Student: How can a nanobody grip a helical surface where greasy side chains lie among charged ones? The target is a DUF2508 family protein from Tepidanaerobacter.

Target sequence: MLEQKICGHRRHHNRSAEMNILELQEALEHAREQLFQAEIKLDHTTDKELIDAAIYEQKSWEERYNFYLRKLREAFKKATTCGGG

Starting nanobody: QVKLQESGGGLVQPGGSLRLSCASSVPISSLLRIGWYRQAPGKQRELVAGIILRYADDYADSVKGRFTISRDDAKNTVFLQMNSLTTEDTAVYYCNAISRRGGVVFNYWGQGTQVTVSS

The predicted pose of the binder on its target:
Amino acid sequence: MLEQKICGHRRHHNRSAEMNILELQEALEHAREQLFQAEIKLDHTTDKELIDAAIYEQKSWEERYNFYLRKLREAFKKATTCGGG
Amino acid sequence: QVKLQESGGGLVQPGGSLRLSCASSVPISSLLRIGWYRQAPGKQRELVAGIILRYADDYADSVKGRFTISRDDAKNTVFLQMNSLTTEDTAVYYCNAISRRGGVVFNYWGQGTQVTVSS
């Protein structure tokens, strides 16, 4: 028997510090795109100040990526363990 | 809708290996997450290993280094390679998938396959 219920997840909840699975996925996809773009900048930039700026941008997006990934793991855990589902 | 069918469970001696398969009715790449949970008698269902598509693999601490999750996209199948098994790994193993449909997240479970590690 297949279970198809959504467990512990809401479509939207107006709380700035808590994102749902879909919002987290979108944030992760955005961070991936920004990391790719930072890599492209580094490949095409010879100016030292602009290279340094791109490195800082890359580091910032890496931290955001890791944060969103951690939150997504937490959200999946809640979705798969509540209600005995 | 997503249908999941597990196979590959059985009886094995401690130190042995098993490979579980989960066949999905939809492409693996269309899912948000797919993986394996297990439930031993009298215990809560717990995550064993999972693939968060495009982002990461997850493993329970108790199986790291012994179990490996993998996939074959052409066959719509996810695998769990289980090595160095102990009696503590005895459980029913369930395939689980999380998908998106029209802005809503859905959770799907297979029927489970029994793994018994006994001397």

Tutor: It must cover the nonpolar groups without stranding charges away from water. All structures and outcomes here are computed predictions, untested by experiment. Numbering runs sequentially along each chain, with no antibody scheme, and substitutions are always in the binder.

Student: What comes of leucine 32 to methionine with asparagine 107 to histidine?

Tutor: Predicted affinity falls sharply. Leu32 in CDR1 lay against the target's Phe76, and Asn107 in CDR3 hydrogen-bonded to the backbone of target Ala79. No reliable pose emerges to show which change matters, and the start remains the running best.

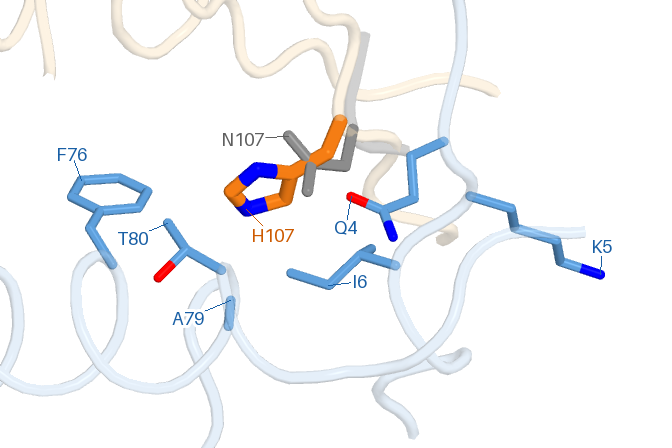
Asparagine 107 to histidine near target Ala79 and Thr80, with the old side chain gray, the new orange and the target's residues blue. The close-ups each come from a single predicted structure, whose polar contacts are dashed; the text goes by what most predictions agree on, which may be fewer bonds.

Student: And isoleucine 52 to valine, arginine 54 to leucine, aspartate 58 to glutamate and glycine 103 to serine?

Tutor: That design ranks far lower. In CDR2, Ile52 touched the target's Phe76, while Arg54 and Asp58 formed salt bridges with its Glu29 and Arg73. The new placement is too uncertain to say what survives.

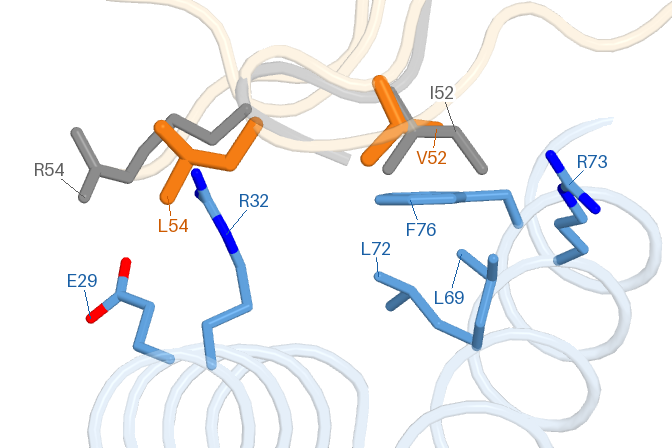
Isoleucine 52 to valine and arginine 54 to leucine, with target Glu29, Arg32 and Phe76.

Student: Suppose we change aspartate 58 and isoleucine 98 to tyrosine?

Tutor: It is predicted to bind much worse. Tyrosine cannot supply the charge that paired with target Arg73, and at 98 in CDR3 it would bring a hydroxyl near target Phe76. Either might cost, but there is no dependable pose to inspect.

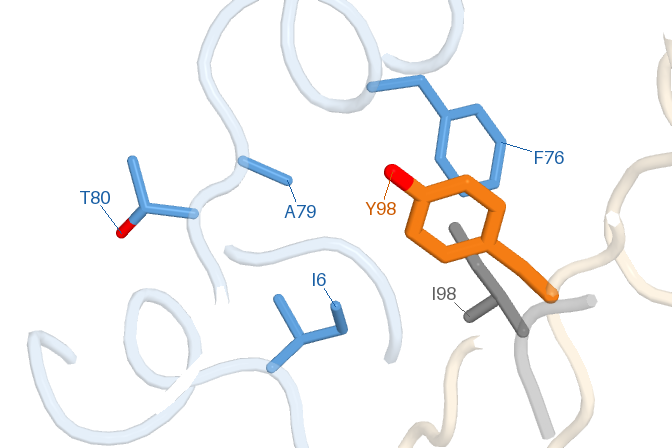
Isoleucine 98 to tyrosine, with target Phe76 and Ala79.

Student: What about isoleucine 98 to phenylalanine and asparagine 107 to glutamine?

Tutor: Predicted affinity rises, making this the running best. Phe98 keeps the contact with the target's Phe76 and also reaches its Ala79, whose backbone still hydrogen-bonds to the amide at 107. Broader nonpolar coverage may help, though the two substitutions are not separated.

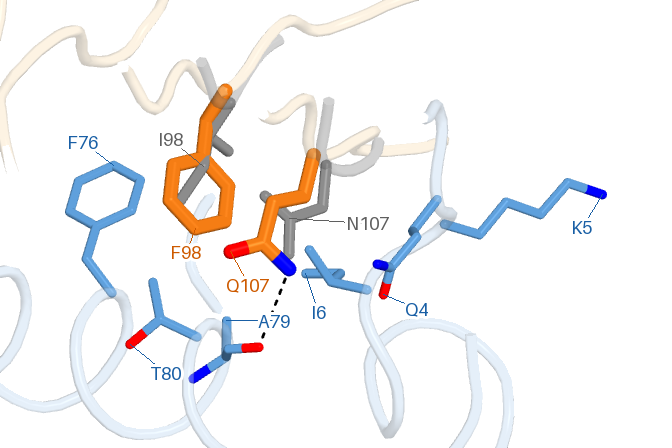
Isoleucine 98 to phenylalanine and asparagine 107 to glutamine, with target Phe76 and Ala79.

Student: How do tyrosine 55 to leucine and valine 105 to tryptophan fare?

Tutor: The design ranks lower. Tyr55 in CDR2 spanned the target's Gln25, Leu28, Glu29, Arg32 and Tyr65, whereas leucine reaches only Leu28. The binder's Arg54 also loses its salt bridge. Trp105 in CDR3 touches more of the target than valine did, apparently without compensating.

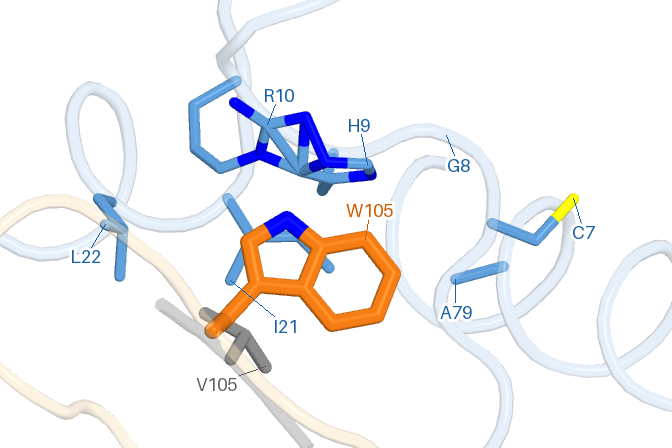
Valine 105 to tryptophan, with target Cys7, Gly8, Ile21 and Leu22.

Student: And tyrosine 55 to phenylalanine with phenylalanine 106 to tyrosine?

Tutor: Predicted affinity is about level, so the running best stands. Phe55 gives up the hydrogen bonds to target Gln25 and Glu29 but still rests on Leu28, Arg32 and Tyr65. Tyr106 meets Glu3 and Lys5 in the target's N-terminal loop, which phenylalanine only brushed. Either the hydroxyls matter little or their effects cancel.

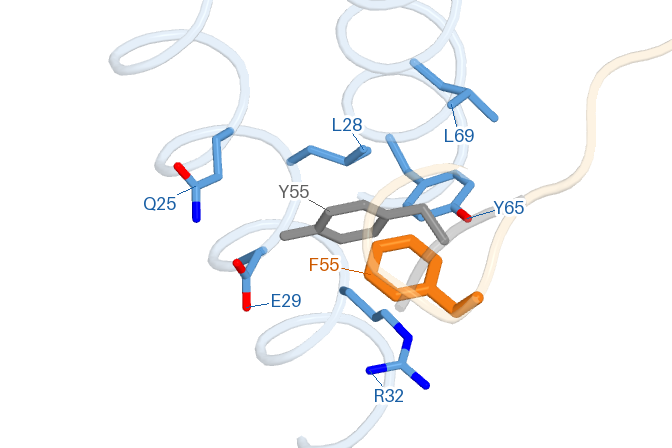
Tyrosine 55 to phenylalanine, with target Leu28, Glu29, Arg32 and Tyr65.

Student: What of tyrosine 55 to phenylalanine, aspartate 58 to tryptophan, glycine 103 to tyrosine and valine 104 to aspartate?

Tutor: It is far inferior by the score. Phe55 sits as in the previous design, so suspicion falls elsewhere. Trp58 touches target Arg73 without a salt bridge, and Tyr103 loses glycine's backbone hydrogen bond to target His9. Those losses may outweigh Asp104's new pairing with target Lys5.

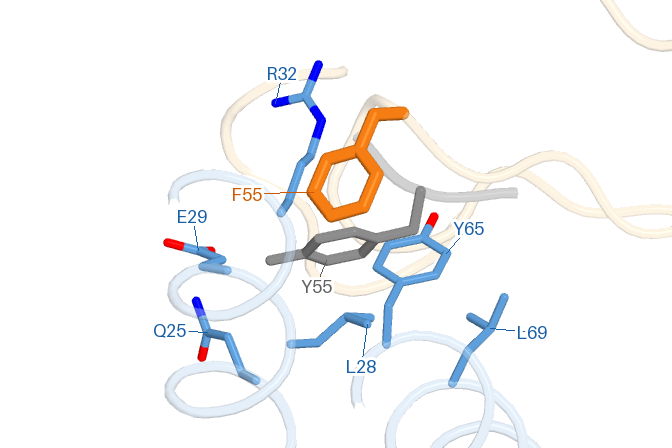
Tyrosine 55 to phenylalanine, with target Gln25, Leu28, Arg32 and Tyr65.

Student: How about isoleucine 52 to tyrosine and arginine 100 to valine?

Tutor: These are expected to reduce affinity greatly. Ile52 lay on the target's Phe76 and Arg100 on its Leu22. A ring could crowd the first spot and valine fall short of the second, but without a trustworthy pose that is conjecture.

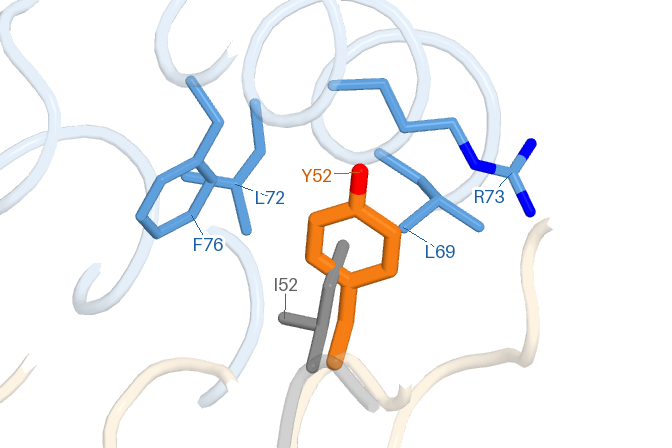
Isoleucine 52 to tyrosine, with target Leu72, Arg73 and Phe76.

Student: Take arginine 33 to proline, arginine 54 to tryptophan, aspartate 58 to leucine and phenylalanine 98 to leucine.

Tutor: Predicted affinity drops steeply, and no convincing complex forms. The charges facing target Glu29 and Arg73 are gone, and two side chains on target Phe76 change. Proline may also distort CDR1, so no single cause stands out.

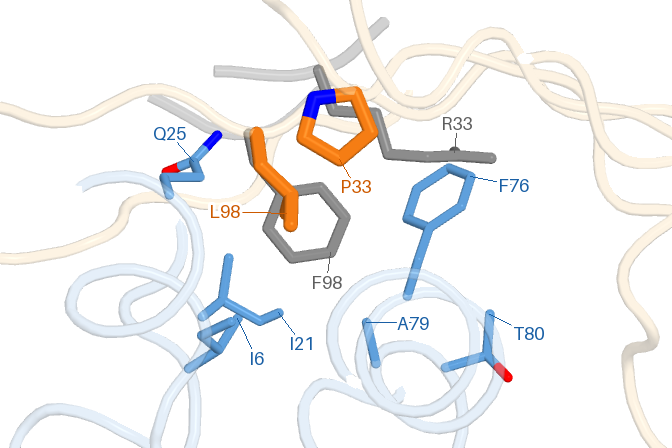
Arginine 33 to proline and phenylalanine 98 to leucine, with target Phe76 and Ala79.

Student: What follows from arginine 54 to aspartate, tyrosine 55 to histidine, valine 105 to leucine and tyrosine 108 to phenylalanine?

Tutor: The design is predicted to bind worse. The pose shifts, and neither Asp54 nor Phe108 holds a lasting contact. Aspartate might be repelled by target Glu29, arginine's former partner. His55 hydrogen-bonds to target Tyr65 but lets go of Gln25, while Leu105 keeps target Ile21 and loses Leu22.

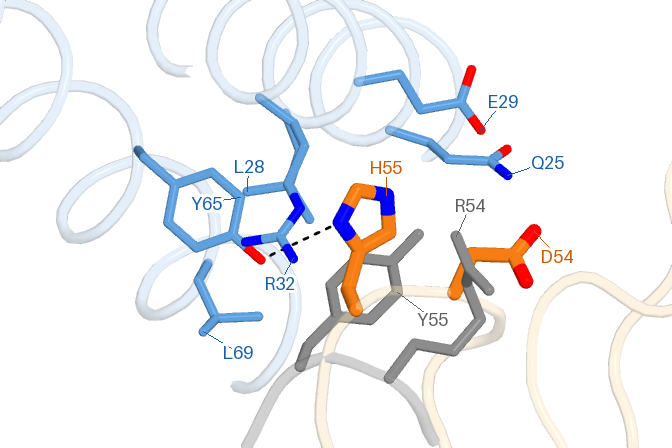
Arginine 54 to aspartate and tyrosine 55 to histidine, with target Glu29, Arg32 and Tyr65.

Student: And arginine 33 to glutamine with alanine 56 to tyrosine?

Tutor: It ranks lower. Gln33 still touches target Phe76. Tyr56 extends beyond alanine's contact with target Leu69 to Leu28 and Tyr65, but the binder's Tyr55 loses hold of Leu28 and Glu29. The neighboring rings seem to compete for one surface.

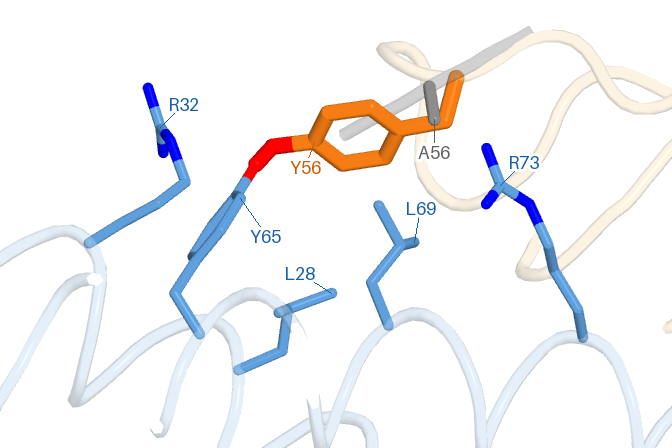
Alanine 56 to tyrosine, with target Leu28, Tyr65 and Leu69.

Student: What about leucine 32 to tyrosine and arginine 33 to phenylalanine?

Tutor: Predicted affinity falls a long way. Both rings touch the target's Phe76, and Tyr32 adds its Ile21 and Leu22. However, the binder's framework residues Tyr37 and Trp109 lose target Thr80, suggesting that the added bulk pries that edge loose.

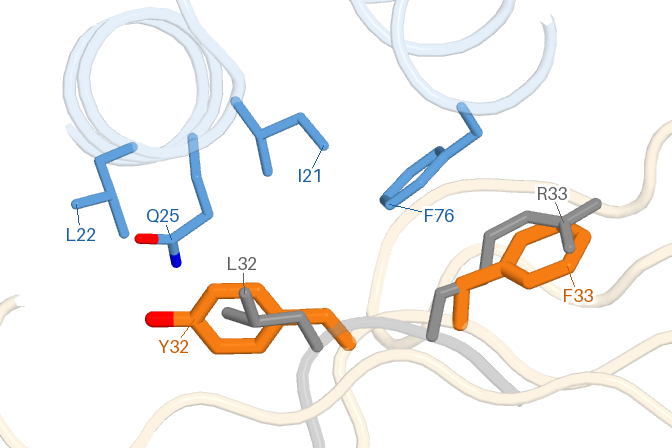
Leucine 32 to tyrosine and arginine 33 to phenylalanine, with target Ile21, Leu22 and Phe76.

Student: Consider leucine 53 to isoleucine, arginine 54 to glycine, valine 104 to glutamate and phenylalanine 106 to tyrosine.

Tutor: This is superior by the score and becomes the running best. Where valine only grazed the target, Glu104 forms a salt bridge with its Lys5. Tyr106 lies along the same loop, and the binder's Arg101 and Gln107 gain its Glu3 and Gln4. Gly54 sacrifices the bridge to target Glu29, but keeps a backbone hydrogen bond to target Arg32 and removes a positive charge beside it. Ile53 has no persistent contact. Loop contacts and reduced repulsion could both contribute.

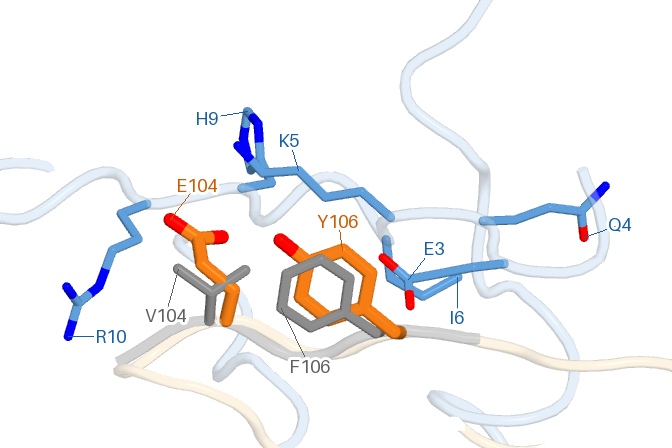
Valine 104 to glutamate and phenylalanine 106 to tyrosine, with target Glu3, Gln4 and Lys5.

Student: And arginine 33 to histidine, tyrosine 55 to phenylalanine, aspartate 58 to glutamate and arginine 100 to glutamate?

Tutor: It ranks about the same and is not carried forward. His33 and Glu100 keep their contacts with target Phe76 and Leu22, so arginine seems dispensable at both positions. Glu58 bridges target Lys77 as well as Arg73, while Phe55 loses the hydrogen bond to target Glu29 and the binder's hold on target Gln4 loosens.

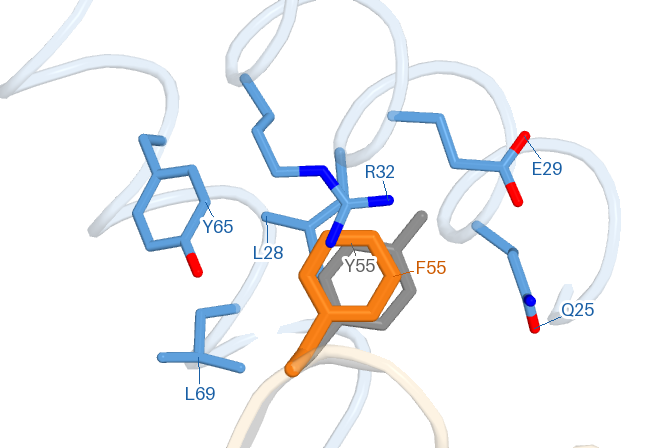
Tyrosine 55 to phenylalanine, with target Leu28, Glu29, Arg32 and Tyr65.

Student: What of tyrosine 55 to phenylalanine with aspartate 57 to isoleucine?

Tutor: The pair is expected to enhance affinity, giving a new running best. Phe55 trades a hydrogen bond for packing against the target's Gln25 and Glu29, alongside Leu28, Arg32 and Tyr65. Ile57 loses aspartate's backbone hydrogen bond to target Arg73 and gains no stable contact. Since Phe55 also appears in designs that do not improve, the contacts leave this gain partly unexplained.

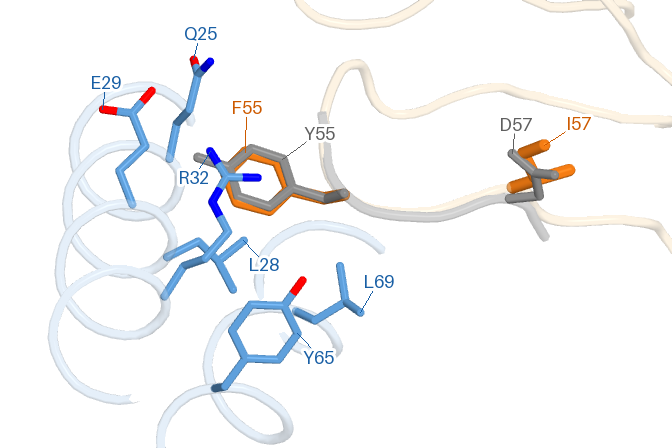
Tyrosine 55 to phenylalanine and aspartate 57 to isoleucine, with target Gln25, Leu28, Glu29 and Tyr65.

Student: How about glycine 54 to serine, aspartate 58 to serine, glycine 103 to valine and tyrosine 106 to phenylalanine?

Tutor: That design is predicted to bind worse. Ser54 and Phe106 preserve the earlier contacts. Ser58, though, offers target Arg73 a hydrogen bond in place of a salt bridge, and Val103 loses the backbone bond to target His9. These two are the likelier causes.

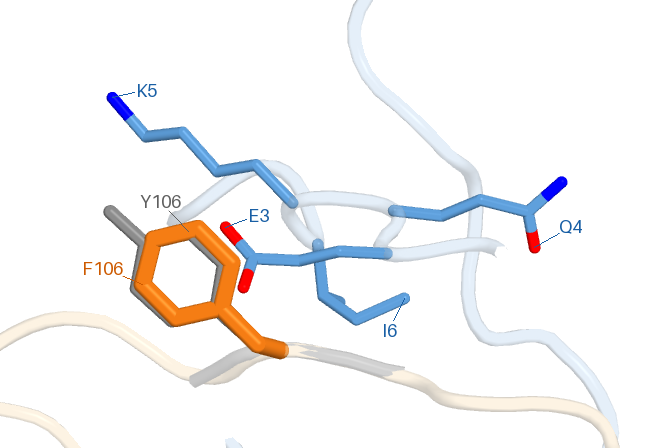
Tyrosine 106 to phenylalanine, with target Glu3 and Lys5.

Student: Which design is best overall?

Tutor: The one carrying Ile53, Gly54, Phe55, Ile57, Phe98, Glu104, Tyr106 and Gln107. It ranks far higher than the start, with moderate confidence in its predicted interface.

Final sequence: QVKLQESGGGLVQPGGSLRLSCASSVPISSLLRIGWYRQAPGKQRELVAGIIIGFAIDYADSVKGRFTISRDDAKNTVFLQMNSLTTEDTAVYYCNAFSRRGGEVYQYWGQGTQVTVSS

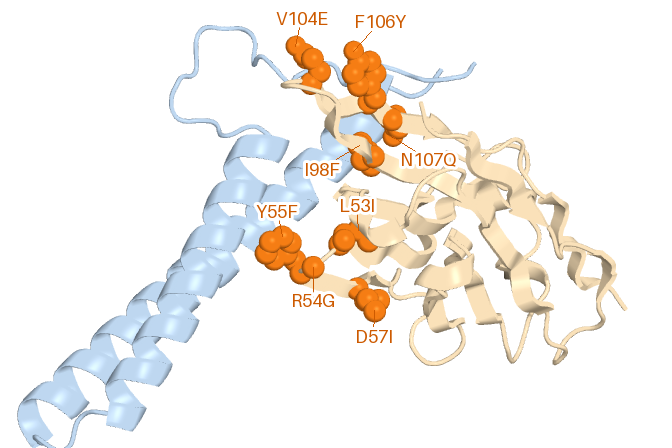
The whole final complex, with the target pale blue, the binder pale orange and side chains that differ from the start as orange spheres.

Student: So what does this target want?

Tutor: The predictions favor surrounding its Phe76 with binder Leu32, Ile52, Phe98 and the side chain at 33, while Tyr37 and Trp109 hold its Thr80. They favor phenylalanine or tyrosine at 55 over target Leu28 and Tyr65, small neighbors at 54 and 56, and an acid at 58 facing target Arg73. Along the target's N-terminal loop, they favor a CDR3 with Gly103, an acid at 104 for Lys5, a ring at 106, and backbone hydrogen bonds from Val105 and Gln107.

They disfavor paired rings at 32 and 33, a ring at 52 or 56, a smaller side chain at 55, and losing the charge at 58 or the glycine at 103. Each preference is an inference, because the substitutions always come in groups.